A nanobody interface on a haloarchaeal SRPBCC family protein

The most distinctive residue of this site is a histidine. It lies on a strand of the target, with an arginine before it and a valine after it, so a binder here meets a ring, a positive charge and a greasy side chain in quick succession. The target is an SRPBCC family protein from Halobacteria.

Target sequence: MLIDDALPTFDVTQIRHVVVDAPPDATYRAVMDIDFMQMGAAVRVLNELRALPERIRTLARGERWDGMPAAVTLGDLFESTGYVVLGERESDEFVFGAVGKFWKPDIEWVDIAPDGFTTFDRPGYAKLAIGFSVRPYGTDRTLLSYEARTATTDPGARRRFRRYWTLIGPFAGYLMQQALGHIKAEAEEYRIPVR

The binder is a nanobody, with residues counted sequentially along the chain shown rather than by an antibody numbering scheme.

Starting nanobody: QVQLVESGGGLVQAGGSLRLSCAASGSLFFVIIMGWYRQAPGKQRELVAAILFDGDIIYADSVKGRFTLSRDNAKNTVYLQMNSLKPEDTAVYYCNVGSAGDYWGQGTQVTVSS

Folding the sequences together gives this model.
């Protein structure tokens, strides 16, 4: 799998699956066409990673939280954050990732080229690789899988990440399951032959 | 703190059977997925079988018809019955529970001799 090439060694992983009543090609299109704002999962993860400490400070001051943009596609994500595409096999696998200090209130991204991701080892950082895969599952169905791997570059980063992950990891796992459910619903709509 | 304890691994002759169990040593909340993954020497970890959020059970193609996944909700325990074992099934088998947290067992060795 492409995620094995991108981040073969990791400190934590989350894996989720869903069976989709649509072919792999249609399911892959739904993955690539995802609007994270309508799904809530990726936007909430990004919002919580970026905003939780700021939200606490804003609420402690009695100020209003302004909210999120109307739509976020994969393209928008890659343009506005430190995420980069790490690999793609059309109708098979899609992997992207980022390097940063995700435990900080304002995420400190590293500007990384895709070919520099796997070998990146500068101390004080976490490396996140996220993969989607689609596999045939019986007749005209797909096993849609999600995996998120996180590695840290030194023991200090690992301690900071573990504290952060104790608080955020459960929400991230739940939100990923919700995102898979939304992708499933979209893919199954694409399968209807007479529209 | 939740820990997963795998048991039931060991050495078995090809064509034999083993039953793996995975018991949680704490409280689980909002269980989303329970299942088994395996890692053979020099290979990456792969799905064997899982019970999904909607109750569906999935199996890797290589184990369909030979392996049966079941669970006991009262004991927070998942079982993997492995029949018609092949040397290719030799691996470390890991229990995974995705819930309010993500928990992995330490692994149990399964060795199938020819």
């Amino acid at each position: 799998m492409l995620i094995d090439d991108a981040l073969p060694t990791f400190d934590v992983t989350q894996i989720r699956h869903v069976v989709v009543d649509a072919p792999p090609d249609a399911t892959y299109r739904a993955v690539m066409d995802i609007d994270f704002m309508q799904m809530g999962a990726a936007v909430r993860v990004l919002n919580e990673l970026r905003a939780l400490p700021e939200r606490i400070r804003t609420l402690a001051r009695g100020e209003r939280w302004d909210g999120m943009p109307a739509a976020v596609t994969l393209g928008d994500l890659f343009e506005s954050t430190g995420y980069v595409v790490l690999g793609e096999r059309e109708s098979d696998e899609f992997v992207f990732g980022a390097v940063g200090k995700f435990w900080k209130p304002d995420i400190e991204w590293v500007d990384i080229a895709p070919d520099g991701f796997t070998t990146f080892d500068r101390p004080g950082y976490a490396k996140l690789a996220i993969g989607f895969s689609v596999r045939p599952y019986g007749t005209d169905r797909t096993l849609l899988s999600y995996e998120a791997r996180t590695a840290t570059t030194d023991p200090g980063a690992r301690r900071r990440f573990r504290r952060y992950w104790t608080l955020i990891g459960p929400f991230a796992g739940y939100l990923m399951q919700q995102a898979l459910g939304h992708i499933k619903a979209e893919a199954e709509e694409y399968r209807i032959p007479v529209r | 703190q939740v820990q997963l304890v795998e048991s039931g691994g060991g050495l078995v002759q090809a064509g034999g059977s083993l039953r793996l169990s995975c018991a949680a040593s704490g409280s689980l909340f909002f269980v989303i997925i329970m299942g088994w993954y395996r890692q053979a020497p020099g290979k990456q970890r792969e799905l064997v079988a899982a019970i999904l959020f909607d109750g569906d059970i999935i199996y890797a193609d290589s184990v369909k018809g030979r392996f049966t996944l079941s669970r006991d909700n009262a004991k927070n325990t998942v079982y993997l019955q492995m029949n018609s074992l092949k040397p290719e099934d030799t691996a470390v088998y890991y229990c995974n529970v995705g819930s309010a947290g993500d928990y992995w067992g330490q692994g149990t060795q399964v060795t199938v001799s020819s």

The histidine is His17 of the target. In the starting model it was touched by the binder's Leu52 and Ile58, both in CDR2, and hydrogen-bonded by the framework residue Tyr37. The binder's Asp102, in CDR3, formed a salt bridge with the target's Arg16 and lay against Gln14. Ile33 in CDR1 also met Arg16, while its neighbor Ile32 lay against Tyr174 and Gln177 on a target helix. At the edges, the framework residues Gln44 and Trp104 reached Asp4 and the Thr13/Ile15 stretch. All structures and effects described here were computed, each effect being judged from how a prediction model scored the interface; nothing was measured. Each mutant is compared with the parent, meaning the best design up to that point.

The first mutant carried Asp56→Trp. Asp56 sits in CDR2 and had no steady contact with the target. The mutant's predicted affinity was far lower than the parent's, and the parent was kept. The model offered no dependable placement for Trp56. Since Asp56 had no contact to lose, the contacts do not explain the drop.

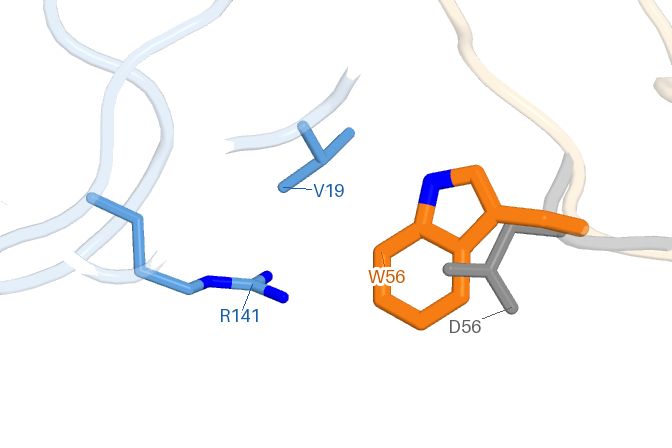
Asp56→Trp, with the old side chain in gray, the new one in orange and the target's Val19 and Arg141 in blue, laid onto the parent's pose. Dashes in these pictures mark polar contacts in a single prediction; the text counts only contacts that most of the models share.

The next mutant joined two CDR3 replacements, Gly98→Trp/Gly101→Met. Gly98 only grazed the target's Arg16, and Gly101 only grazed Pro170. The pair was predicted to impair binding severely, so the parent stayed. Neither new side chain could be placed with confidence. Both replacements put bulk where there had been none, which may have crowded the loop, though the two effects cannot be separated.

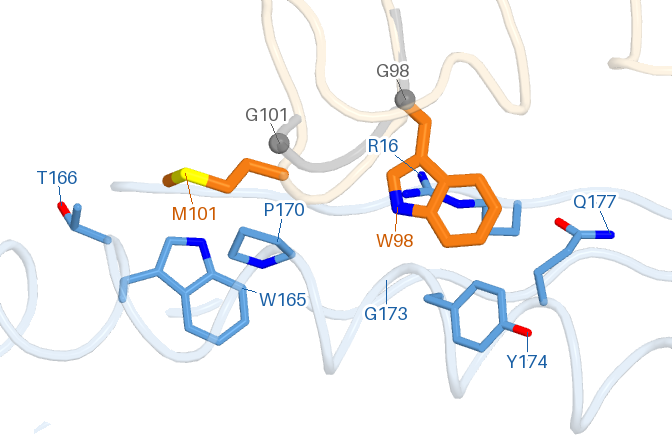
Gly98→Trp/Gly101→Met laid onto the parent's pose, near the target's Arg16, Pro170, Tyr174 and Gln177.

Leu52→Ile/Ile58→Ser altered two CDR2 residues that both met His17; Ile58 also touched the target's Tyr137 and Leu143. In silico, this mutant underperformed the parent by a wide margin and was not carried forward. The predicted pose was too uncertain to give contacts for either new residue. Serine is smaller and more polar than isoleucine, so a loss of nonpolar contact at position 58 is a plausible cause, but the change at 52 may have contributed.

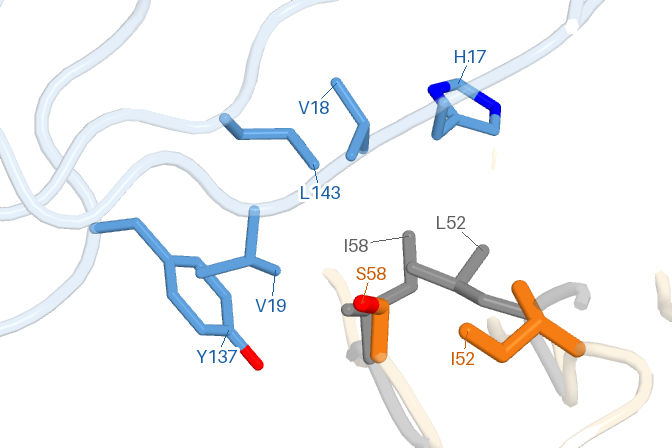
Leu52→Ile/Ile58→Ser laid onto the parent's pose, with the target's His17, Val18, Val19, Tyr137 and Leu143.

Ile58→Ser also appeared with a different partner, in Ile58→Ser/Gly98→Glu. Ile58 still spanned His17, Tyr137 and Leu143, and Gly98 still made only slight contact with Arg16. Predicted affinity was again far lower, and the parent was unchanged. No reliable contacts emerged. A glutamate could in principle attract Arg16, but any such benefit did not rescue the pair. The result is consistent with a need for a nonpolar side chain at 58, without proving it.

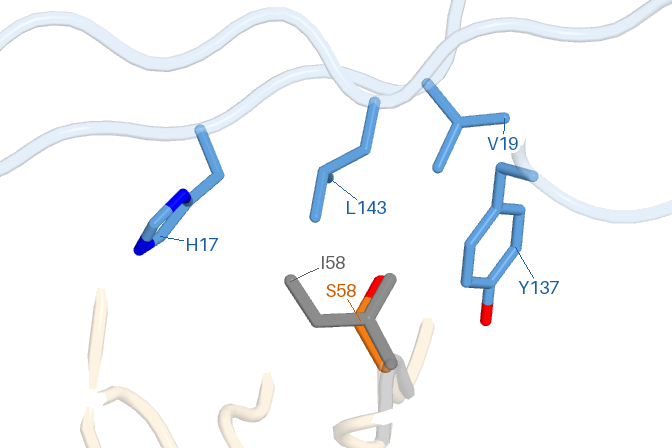
Ile58→Ser laid onto the parent's pose, with the target's His17, Val19, Tyr137 and Leu143.

Ala100→Lys/Gly101→Asp placed two charged side chains at the CDR3 positions that lightly touched the target's Pro170. This mutant was predicted to bind less well than the parent, a clear loss but not among the severest, and it was set aside. Neither residue settled into a trustworthy position. Charged groups gain little from a nonpolar proline, which may be part of the reason.

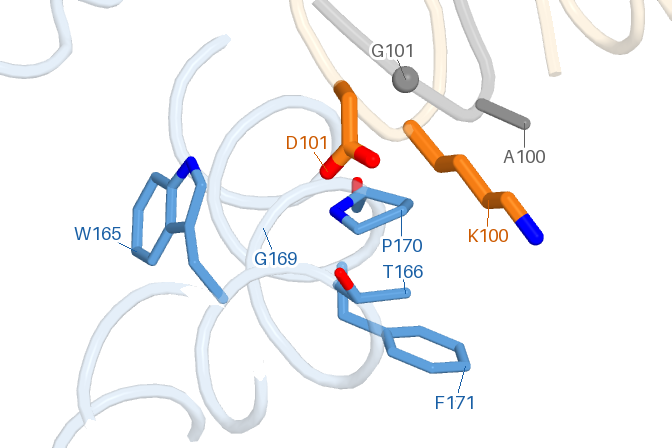
Ala100→Lys/Gly101→Asp laid onto the parent's pose, around the target's Gly169, Pro170 and Phe171.

Phe29→Pro/Phe53→Asn replaced two aromatic residues, one in CDR1 and one in CDR2. Phe29 had no steady contact with the target, and Phe53 only brushed Gln177. The mutant outperformed the parent in silico and became the new parent. Neither Pro29 nor Asn53 made a steady contact. Instead, the binder's Arg45 gained a salt bridge with the target's Glu147, though it also came near the like-charged Arg149. That salt bridge may have helped, but the contacts do not show which replacement mattered.

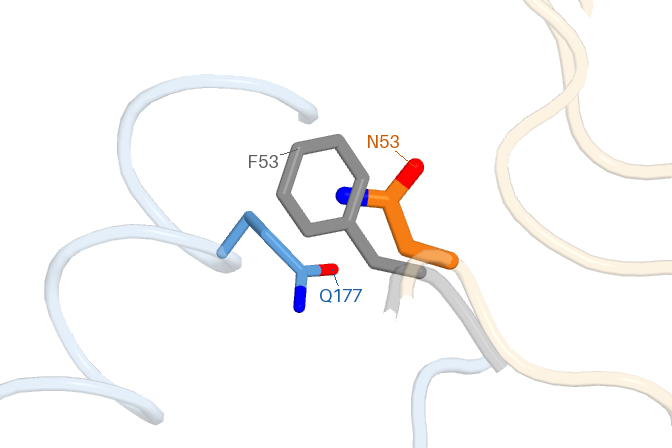
Phe53→Asn beside the target's Gln177.

Ile32→Tyr was a single replacement in CDR1. In the new parent's model, Ile32 lay against the target's Arg16. The mutant was predicted to improve binding and was carried forward. Tyr32 kept the contact with Arg16 and added one with Gln177. A larger side chain that is aromatic yet partly polar probably suits these two long, polar neighbors better than a purely aliphatic one.

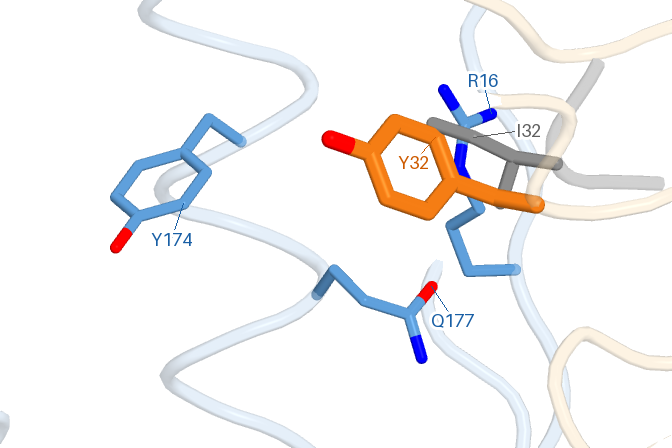
Ile32→Tyr with the target's Arg16, Tyr174 and Gln177.

Asp56→Trp was then tested in this improved parent, where Asp56 still had no steady target contact. Predicted affinity was far lower, and the parent remained as it was. As in the starting background, Trp56 had no dependable placement. The contacts give no cause, but the three replacements now in the parent were evidently not enough to make this tryptophan acceptable to the model.

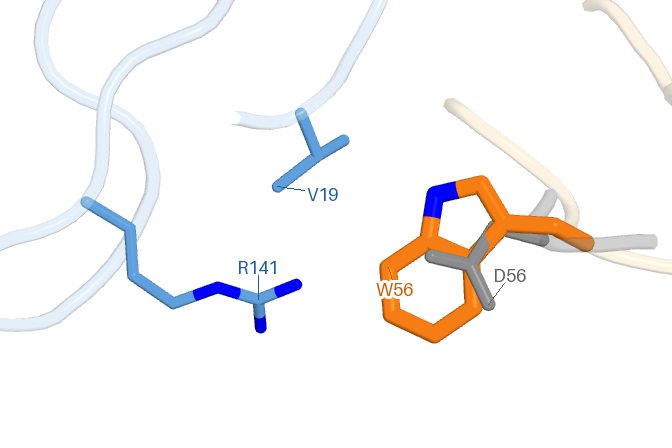
Asp56→Trp laid onto the improved parent's pose, with the target's Val19 and Arg141.

Ile33→Leu/Leu52→Trp changed one residue in each of two loops. Ile33 made only light contact with the target's Ile15, Arg16 and His17, whereas Leu52 lay firmly against His17 and Val18. The mutant fell far short of the parent in silico and was dropped. Neither new side chain was placed with confidence. Tryptophan is much larger than leucine and may not have fitted at 52, but the pairing leaves the blame undivided.

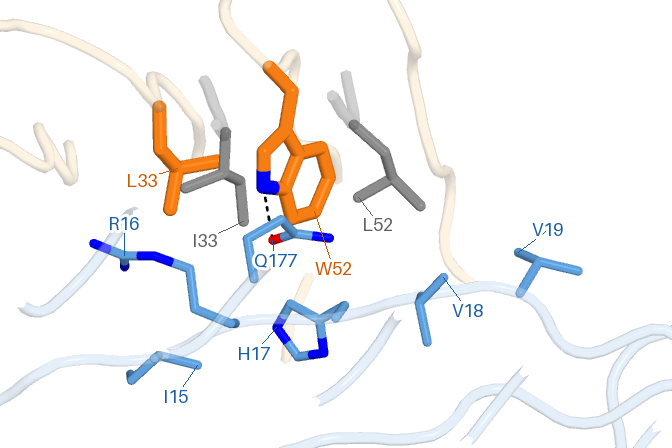
Ile33→Leu/Leu52→Trp with the target's Ile15, Arg16, His17, Val18 and Val19.

Tyr32→Ile/Ala100→Val restored the original residue at 32 and enlarged one in CDR3. Tyr32 touched Arg16 and Gln177; Ala100 had slight contact with Gly169 and Pro170. Predicted affinity was lower than the parent's, and the parent was retained. Ile32 kept Gln177 but lost Arg16, while Val100 made a fuller contact with Pro170. The gain at the proline evidently did not compensate for whatever was lost, and the missing aromatic contact with Arg16 is one likely contributor.

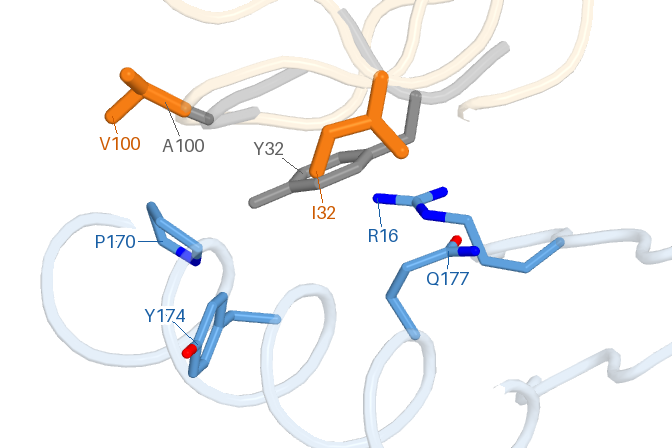
Tyr32→Ile/Ala100→Val with the target's Arg16, Pro170, Tyr174 and Gln177.

Gly98→Leu/Asp102→Tyr changed CDR3 close to Arg16. Gly98 barely met that arginine, but Asp102 formed a salt bridge with it and a hydrogen bond to the target's Gln14. The mutant was predicted to impair binding greatly, and the parent stood. No confident contacts replaced the old ones. Tyrosine is neutral and cannot restore the salt bridge, a probable reason for much of the loss, although Leu98 may have added to it.

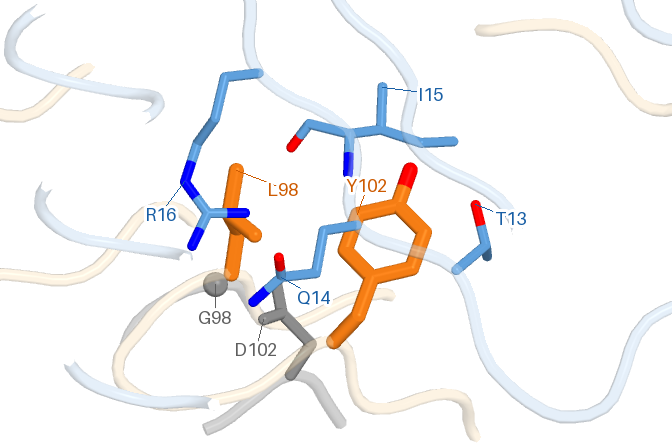
Gly98→Leu/Asp102→Tyr laid onto the parent's pose, with the target's Thr13, Gln14, Ile15 and Arg16.

Tyr32→Leu tested position 32 alone, starting from the tyrosine that met Arg16 and Gln177. The mutant was predicted to bind less well than the parent and was not adopted. Leu32 touched only Gln177. Elsewhere, Ile33 took up packing on Arg16 and Trp104 gained a hydrogen bond to the backbone of the target's Thr13, while Asp102 lost its bond to Gln14. Leucine lacks tyrosine's ring and polar group, which fits the preference already seen over isoleucine.

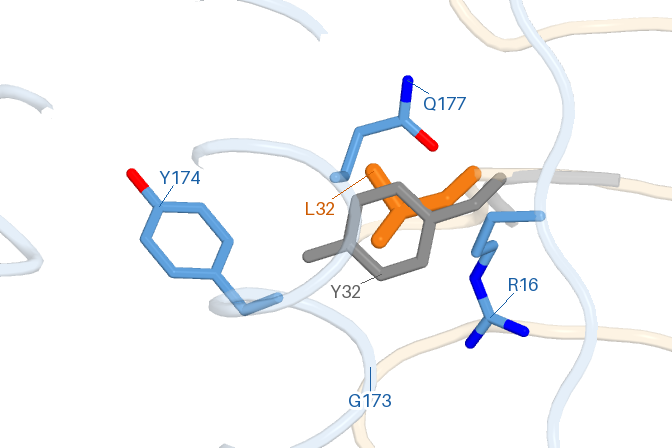
Tyr32→Leu with the target's Arg16, Gly173, Tyr174 and Gln177.

Leu52→Phe/Ser99→Gly paired a CDR2 residue resting on His17 and Val18 with a CDR3 residue that barely reached Arg16. Predicted affinity dropped steeply, leaving the parent in place. The model gave no firm position for either replacement. Phenylalanine is bulkier than leucine and may have strained the fit, but glycine at 99 could also have mattered.

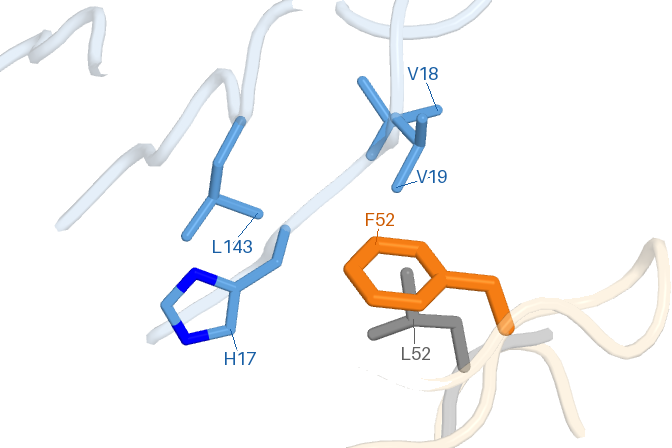
Leu52→Phe with the target's His17, Val18, Val19 and Leu143.

Tyr59→Trp exchanged one aromatic residue for another at the end of CDR2, where Tyr59 had only slight contact with the target's Tyr137. The mutant underperformed badly in silico and was discarded. Yet the backbone of Trp59 hydrogen-bonded to Tyr137, the backbone of Ser99 did the same to Arg16, and Gln44 touched Met1; only Asp102's bond to Gln14 was lost. These contacts do not account for so large a predicted drop.

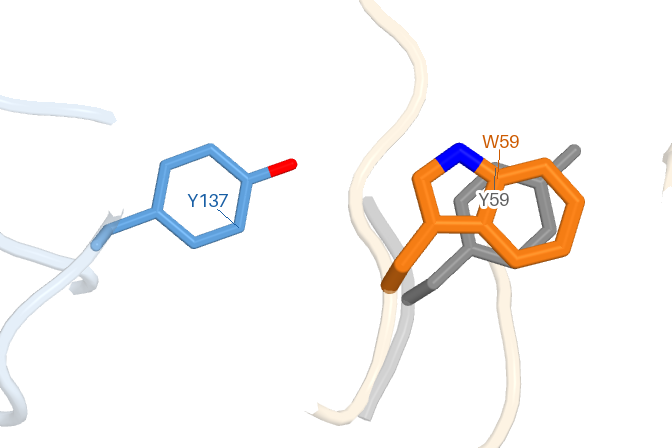
Tyr59→Trp beside the target's Tyr137.

Ile33→Glu/Asp56→Trp combined a new acid in CDR1 with the tryptophan in CDR2. Ile33 touched Ile15, Arg16 and His17 only lightly, and Asp56 had no steady contact. The mutant outperformed the parent in silico and replaced it. Glu33 lay against Arg16 and His17 and hydrogen-bonded to the backbone of His17. Trp56 now had a confident position against the target's Val19, Tyr137 and Arg141. Ser99's backbone bonded to Arg16, and Asp102 exchanged its bond to Gln14 for one to the backbone of Ile15. Glutamate's negative charge probably suits Arg16. Because Asp56→Trp alone had failed in this same parent, the gain depended on Glu33, but whether Glu33 would do as well without Trp56 is unknown.

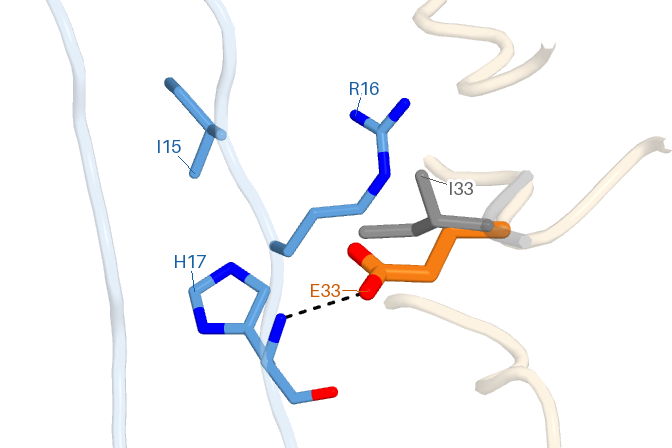
Ile33→Glu with the target's Ile15, Arg16 and His17.

This mutant, carrying Phe29→Pro, Ile32→Tyr, Ile33→Glu, Phe53→Asn and Asp56→Trp, was the best design overall, and its predicted affinity was far higher than that of the starting nanobody.

Final nanobody: QVQLVESGGGLVQAGGSLRLSCAASGSLPFVYEMGWYRQAPGKQRELVAAILNDGWIIYADSVKGRFTLSRDNAKNTVYLQMNSLKPEDTAVYYCNVGSAGDYWGQGTQVTVSS

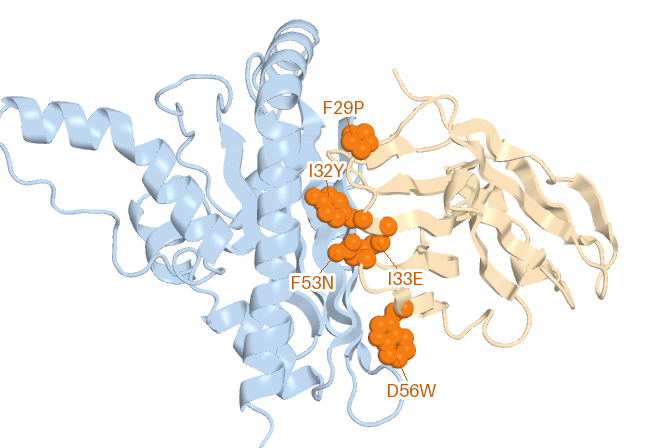
The whole final complex, with the target in pale blue, the binder in pale orange and the side chains that differ from the start as orange spheres.

The predictions favor a binder that answers the target's Arg16 with negative charge and surrounds His17 with well-fitted nonpolar side chains. Asp102 supplied a salt bridge to Arg16, and the mutant that removed it, along with Gly98, fared very poorly. Glu33 added a second acid beside Arg16 and His17. At position 32, tyrosine was favored over both isoleucine and leucine; in the final model it touched Gln177, with Glu33 beside Arg16.

In CDR2, keeping Leu52 and Ile58 was the safer course. Isoleucine, tryptophan and phenylalanine at 52, and serine at 58, all appeared in mutants with large predicted losses, though always with another replacement. Trp56 was favored only alongside Glu33, where it covered Val19, Tyr137 and Arg141, so its value depended on context. Tyr59 was best left alone, for reasons the contacts do not reveal.

In CDR3, the predictions advise against adding bulk or charge at Gly98 and Gly101, or charge at Ala100 beside Pro170, again with the caution that these changes were tested only in pairs. The framework residues Tyr37, Gln44, Leu47 and Trp104 completed the final interface and were never varied, so their contacts are worth preserving but their individual importance remains untested.